# Side-chain replacements in a minibinder against a DUF3291 domain-containing protein

A serine on a strand, a small polar spot among aromatic and aliphatic side chains, distinguished the binding site on the DUF3291 domain-containing protein from Actinomycetes. A 63-residue minibinder laid its first helix across this site and its second along a neighboring strand. All structures and outcomes described here were computed, and none was measured.

Target sequence: MPVLPWVTPNPARPDTHAYVMASRFEVRSLKDVPRFFLKSLVAWRQVRRAPGALGASLEARPFRKVFHTLSAWESREALYAYARAEPHRSVMTGLRAAMRDSTFTFWEVPVDRLPIDWDDAKRRIDARARDGAAAPEGRDGAPDGHGAAR

Starting binder sequence: SFDFGGMSPFEISAAILAFLAEFYAIVAVANYLKIEDPDELQKAFKEFMKVGGDLEKLKKAMQ

Here is the predicted structure of the unmutated complex.
Amino acid sequence: MPVLPWVTPNPARPDTHAYVMASRFEVRSLKDVPRFFLKSLVAWRQVRRAPGALGASLEARPFRKVFHTLSAWESREALYAYARAEPHRSVMTGLRAAMRDSTFTFWEVPVDRLPIDWDDAKRRIDARARDGAAAPEGRDGAPDGHGAAR
Amino acid sequence: SFDFGGMSPFEISAAILAFLAEFYAIVAVANYLKIEDPDELQKAFKEFMKVGGDLEKLKKAMQ
């Protein structure tokens, strides 16, 4: 299974929480990857030095055109600052037509829970996908008092 | 090594590019529509993809 192992750009401070993002990203085509190869190298160096980045790991299934991403940040603001840096805008603009779909989720964990377990991240992604399909709420016994209470 | 976890340079590059494009797109949608709720953001992003990654079309689609 092709996985880019967890990297730790900055050490986590004790007794803090990490803001975690995980996603499953689908693309229509990989034909533009060679055109952006150099930007990918720059971006990888940037994530390894990004302020507030506590970890990152990537999984690729290029045959299926599916990628999973996992990253941890000191704050939502650190994630947003990284996302707005070049070359992200240029890459998104050039690959917009190749993007097919993404299911993503965010949560917080104490930093002693890093690295994030991929199985847990994928369960959370799968749960988000089911909720996005607007599954009706209908639980035997559980939501009768606790989940539905006012 | 370039082949971390069995990834070739092409696979690594593709994964990084997907990561960058997705991050920017998600943040762009959140900022453009001023969405703070992750559930609302996921729904908006699904519409964003349906309209071909066009923020103006997204705004019209969501009213």

In the starting complex, that serine, target Ser23, formed a hydrogen bond with binder Glu22. Each subsequent design made one or two replacements in the best design so far and was compared with it.

## The contact face of the first helix

What Ser13→Tyr produced was much weaker predicted binding. The serine had rested against target Phe37 and formed a hydrogen bond with target Ser40, whereas the tyrosine variant could not be placed reliably. A phenol ring was probably too large for a space that suited a short hydroxyl side chain.

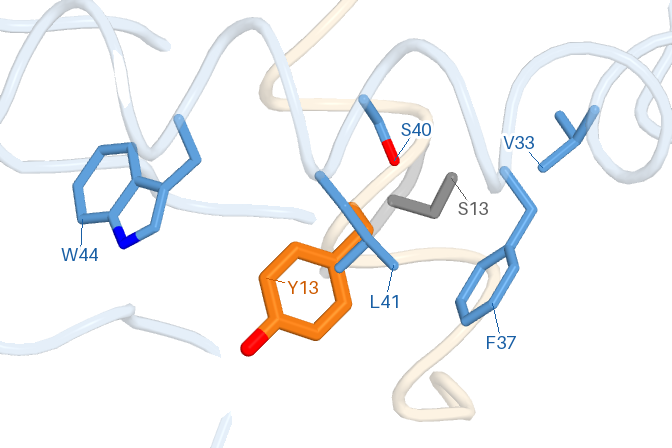
Ser13→Tyr, with the old side chain in gray, the new one in orange and target residues, including Phe37, Ser40 and Trp44, in blue. Only one of the repeated predictions is pictured each time, with dashes for its possible hydrogen bonds; the description keeps to bonds found in a majority of the models.

As for Phe10→Val with Ser13→Trp, the binder ended up binding worse in the prediction, with no dependable docking arrangement. Binder Phe10 had covered target Leu30, Val33 and Pro34, a hydrophobic patch that valine would reach less well. Tryptophan again put a large ring at position 13, although the effects of the two replacements could not be separated.

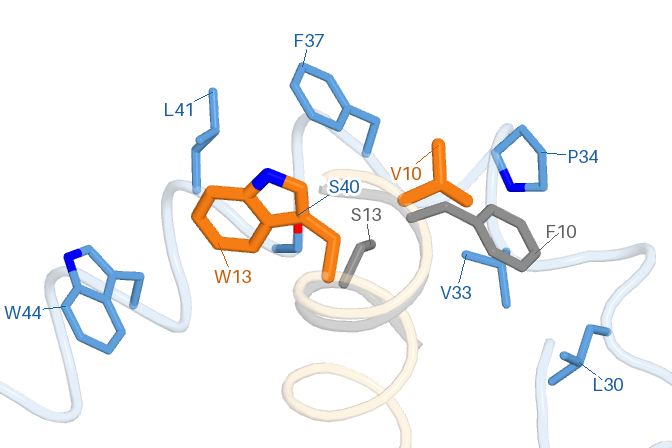
Phe10→Val and Ser13→Trp beside target Leu30, Val33, Pro34, Phe37 and Ser40.

The variant with Ile16→Leu and Ala21→Glu was predicted to engage the target far less strongly than the starting design did, and its placement was uncertain. The isoleucine had lain against target Ser40 and Trp44, and the alanine against target Met92. A charge beside that methionine may have been costly, but the altered branching at position 16 could also have contributed.

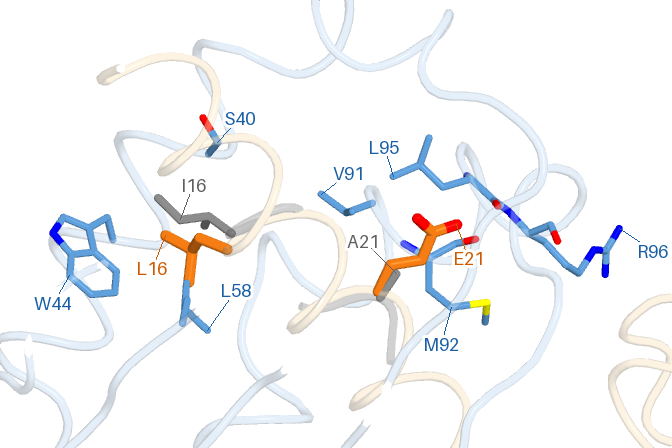
Ile16→Leu and Ala21→Glu, laid onto the earlier pose, with target Ser40, Trp44 and Met92.

Our model suggested that Leu17→Tyr with Leu41→Val greatly hindered recognition of the target. Binder Leu17 had nestled among target Val33, Phe36, Ser40 and Val91, while binder Leu41, on the second helix, had met target Phe104. No reliable complex emerged, perhaps because tyrosine crowded the first site or valine fell short of the second.

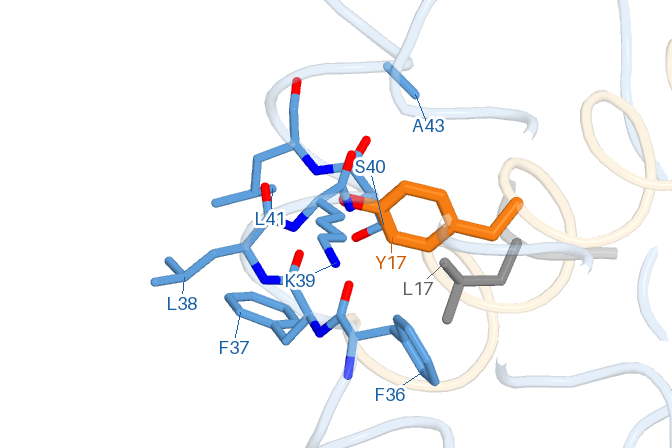
Leu17→Tyr, laid onto the earlier pose, near target Phe36, Phe37 and Ser40.

Together, Ala18→Trp and Ala25→Ile produced weaker predicted binding and left the binder's position unresolved. Binder Ala18 had fitted against target Phe25 and Phe67, and binder Ala25 had only grazed target Met92 and Met99. Both replacements added bulk, with the indole plausibly the harder to accommodate. The starting design remained the best so far.

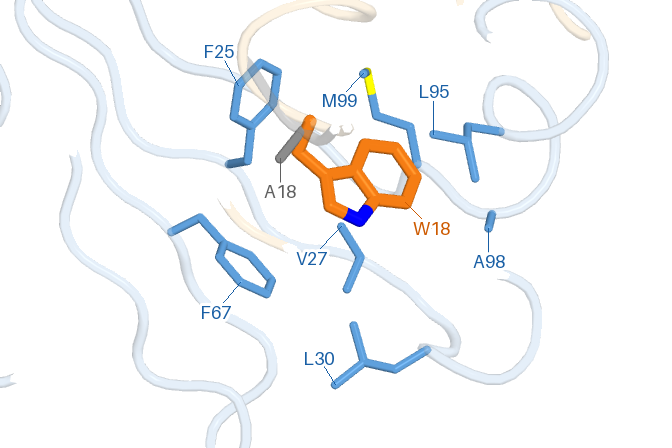
Ala18→Trp among target Phe25, Phe67, Leu95 and Met99.

## The target strand around Ser102

With Met49→Ile, the binder ended up binding better in the model, and the replacement was carried forward. Isoleucine kept the methionine's contacts with target Met99, Arg100 and Asp101 and also reached target Ser102. Binder Phe48 gained contact with target Met99, while binder Glu22 lost its packing against target Ser102 but kept the hydrogen bond. A shorter, branched hydrophobic side chain appeared to sit well on this stretch.

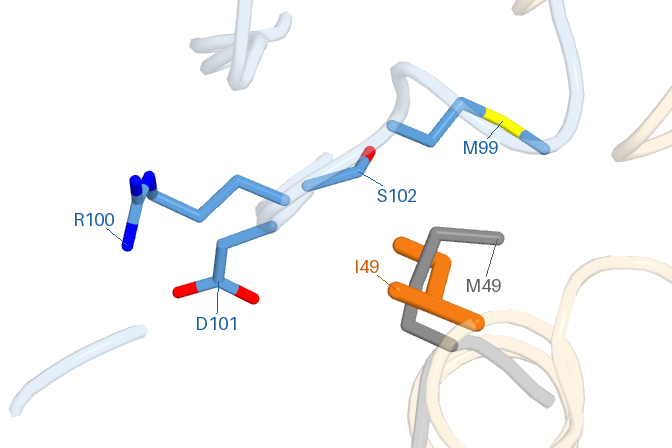
Met49→Ile against target Met99, Arg100, Asp101 and Ser102.

The design carrying Ala21→Phe and Glu22→Tyr was computed to engage the target far less strongly than the best design so far, and it had no well-defined bound position. The glutamate had formed hydrogen bonds with target Ser23 and Ser102 while leaning on target Phe25. Tyrosine was unlikely to reproduce that geometry, and phenylalanine may also have crowded target Met92.

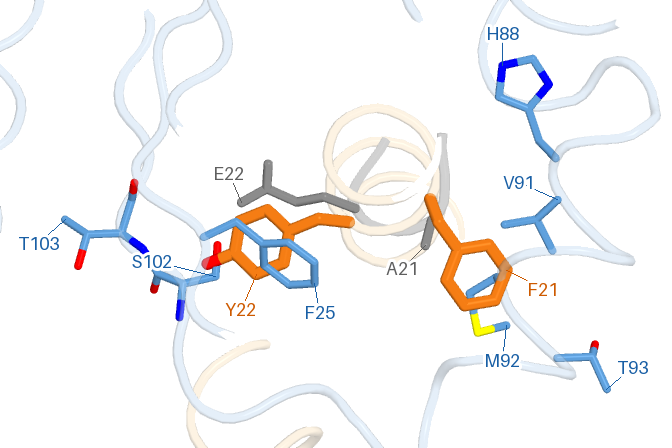
Ala21→Phe and Glu22→Tyr, laid onto the earlier pose, with target Phe25, Met92 and Ser102.

Our model indicated that Gln42→Tyr severely hindered recognition. The glutamine had formed hydrogen bonds with the backbone of target Ser102 and Phe104 and had packed against target Phe104 and Arg128. An amide can both donate and accept hydrogen bonds along an exposed strand edge. Tyrosine presumably could not match that fit, and the variant yielded no trustworthy complex.

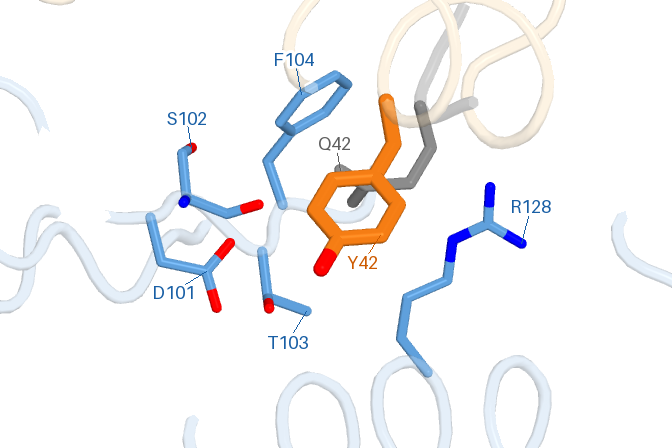
Gln42→Tyr, laid onto the earlier pose, beside target Ser102, Phe104 and Arg128.

What Ile49→Leu produced was essentially unaltered predicted binding, so isoleucine stayed. Leucine touched target Met99 and Asp101 but no longer Arg100 or Ser102, and other losses included the hydrogen bond from binder Lys46 to target Thr103. The similar outcome despite these losses suggested that either branched side chain could serve here.

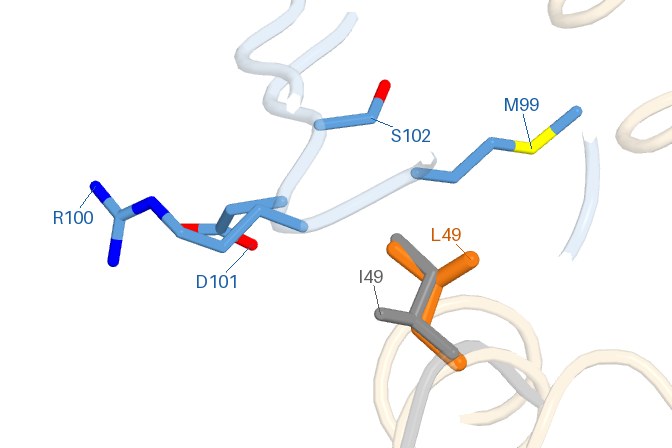
Ile49→Leu along the target segment from Met99 to Ser102.

## The flanks of the two helices

As for Ile12→Ala with Ala28→Glu, predicted binding ended up better, and both replacements were carried forward. The isoleucine had brushed target Val3 and Leu4, the new alanine brushed only Leu4, and position 28 made no persistent contact before or after. Binder Met7 gained contact with target Glu59 and Ala60, while binder Phe19 and Gln42 lost contact with target Val47 and Arg128, respectively. Trimming position 12 may have let the nearby loop settle, but the contacts did not clearly explain the gain.

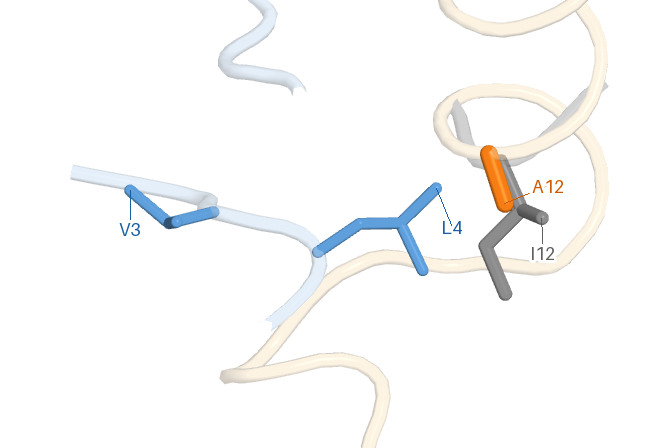
Ile12→Ala next to target Val3 and Leu4.

The Leu41→Met variant was predicted to engage the target about as strongly as the best design so far, and it was not kept. Methionine preserved the contact with target Phe104 and extended to target Phe106, but the backbone hydrogen bond from binder Gly53 to target Arg96 disappeared. This aromatic surface seemed to accept either aliphatic side chain.

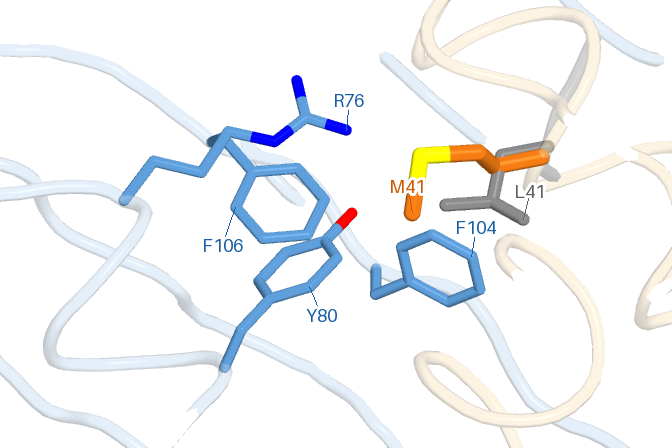
Leu41→Met near target Arg76, Tyr80, Phe104 and Phe106.

Our model suggested that Phe48→Ile strongly hindered recognition. In the best design so far, the ring had reached target Met92, whereas isoleucine made no lasting contact with the target. Binder Tyr24 also parted from target His88. Hydrophobic character alone was apparently insufficient here, and the ring may have supplied both reach and support for neighboring side chains.

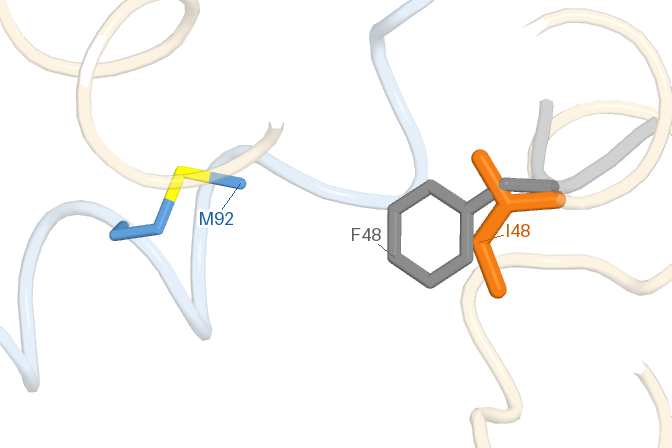
Phe48→Ile opposite target Met92.

## The middle of the first helix

What Ala21→Leu produced was tighter predicted binding, and the leucine was carried forward. The alanine had by then touched target Met92 and Leu95, and leucine added target Phe25, Arg96 and Met99, apparently filling a largely hydrophobic hollow. Binder Glu28 now formed a salt bridge with target Arg96, although some nearby packing was lost, including that of binder Phe19 on target Tyr82. Glutamate and phenylalanine may have been too polar and too bulky for this hollow, but neither had been tried alone.

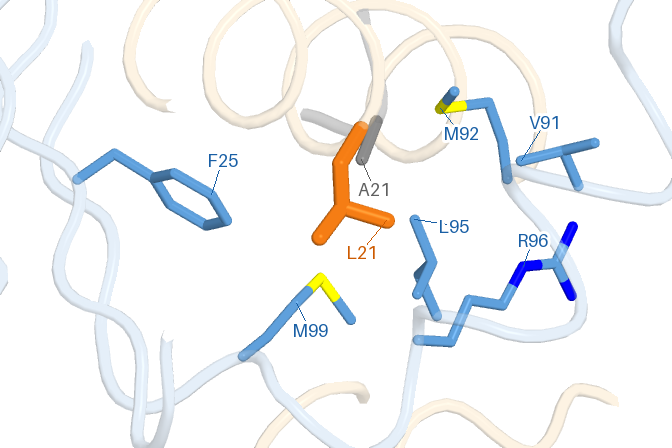
Ala21→Leu surrounded by target Phe25, Met92, Leu95, Arg96 and Met99.

With Glu22→Lys and Glu36→Lys, the binder ended up binding far worse in the prediction and could not be docked with confidence. Binder Glu36, in a loop, had only skimmed target Arg76, whereas binder Glu22 had formed hydrogen bonds with target Ser23 and Ser102. Lysine cannot accept such bonds, which made position 22 the likelier cause, though the pairing left this unproven.

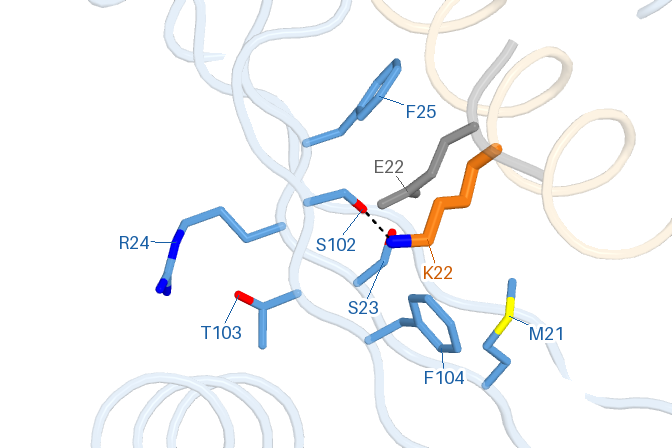
Glu22→Lys facing target Ser23, Phe25 and Ser102.

The Phe23→Thr variant engaged the target, in the model, about as strongly as the best design so far, and phenylalanine was retained. The ring had contacted target Met21, Trp73, Leu79, Tyr82 and Ala83, a pocket that threonine scarcely reached. Binder Phe19 and Leu20 regained contact with target Tyr82 and His88, respectively, which may have compensated. Other contacts were lost, however, so the tolerance was not fully explained.

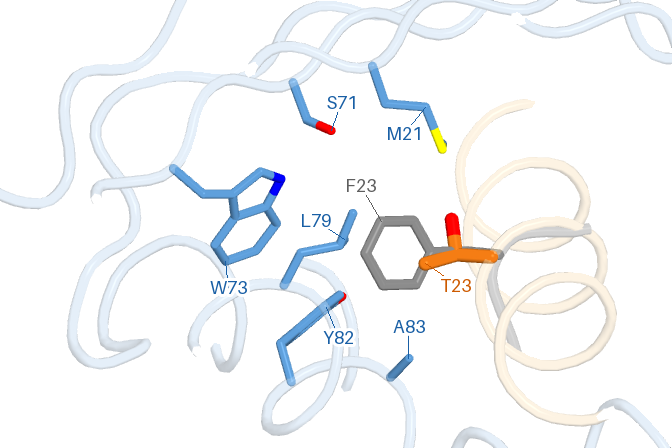
Phe23→Thr among target Met21, Trp73, Leu79, Tyr82 and Ala83.

## The outer surface and loops

Our model suggested that Glu40→Val did not appreciably affect recognition, and the glutamate stayed. Neither side chain made sustained contact with the target, consistent with a position outside the interface. Binder Glu11 lost contact with target Pro2 at no evident cost.

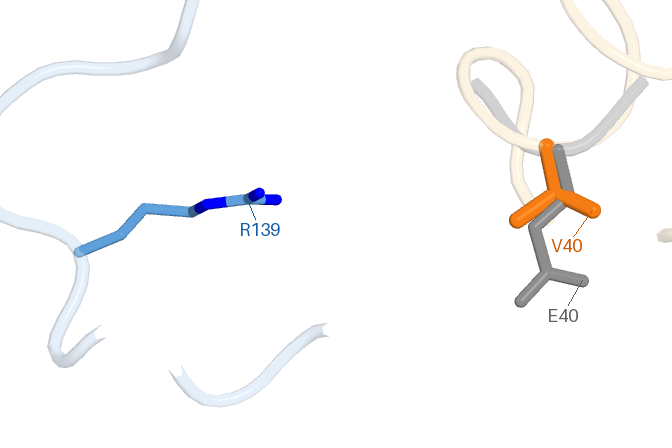
Glu40→Val with target Arg139.

What Phe2→Val and Gly52→Tyr produced together was much weaker predicted binding. The phenylalanine had rested on target Leu41, and the glycine had lightly touched target Arg96 and Ala97. Neither new side chain held a contact, the binder shifted, and binder Leu20 and Leu21 separated from target Met92 and Arg96, respectively. Losing either the aromatic contact or the glycine's backbone freedom could have been responsible.

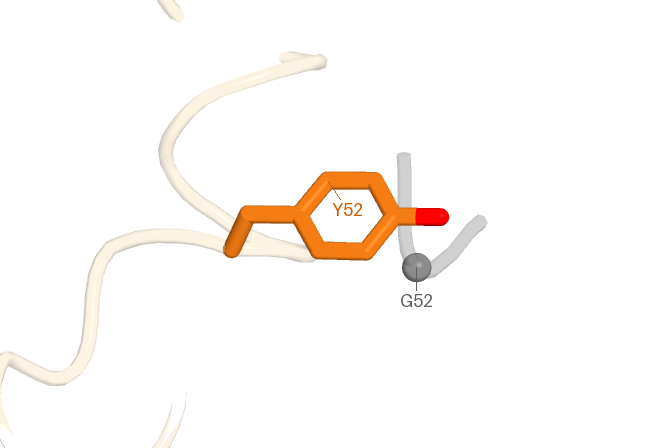
Gly52→Tyr, with the old binder laid onto the new pose and no target residue close enough to be drawn.

## The whole interface

The best design overall combined Ile12→Ala, Ala21→Leu, Ala28→Glu and Met49→Ile. Its interface was modelled with confidence, and its predicted binding was far better than that of the starting design.

Final binder sequence: SFDFGGMSPFEASAAILAFLLEFYAIVEVANYLKIEDPDELQKAFKEFIKVGGDLEKLKKAMQ

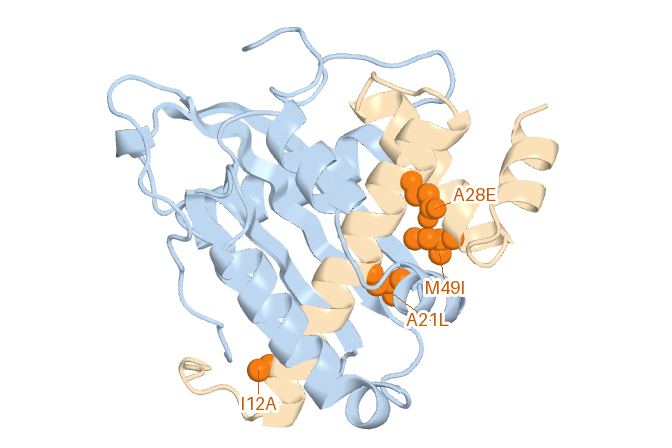
The final complex, with the target in pale blue, the binder in pale orange and the side chains that differ from the start as orange spheres.

The predictions favored a largely hydrophobic first helix with side chains matched to the available space. Leucine suited binder position 21, beside target Phe25, Met92 and Met99, while position 13 favored a small serine next to target Ser40. Binder Phe2, Phe10, Ile16, Leu17 and Ala18 supplied further packing, although they were changed only in pairs. Alanine at binder position 12 and glutamate at 28 were favored together, with the glutamate ultimately pairing with target Arg89 and Arg96. On the second helix, the predictions favored an aromatic ring at position 48 and a branched aliphatic side chain at 49.

They also favored keeping the polar links to the target's strands: binder Gln42 to the backbone of target Ser102 and Phe104 and, on evidence from paired replacements, binder Glu22 to target Ser23 and Ser102. Binder positions 23, 40 and 41 tolerated the single replacements tried. The clearest changes to avoid were tyrosine at binder position 13 or 42 and loss of the ring at 48. Less certainly, the predictions disfavored large rings at positions 17, 18, 21 and 22, a negative charge at 21 and a positive charge at 22.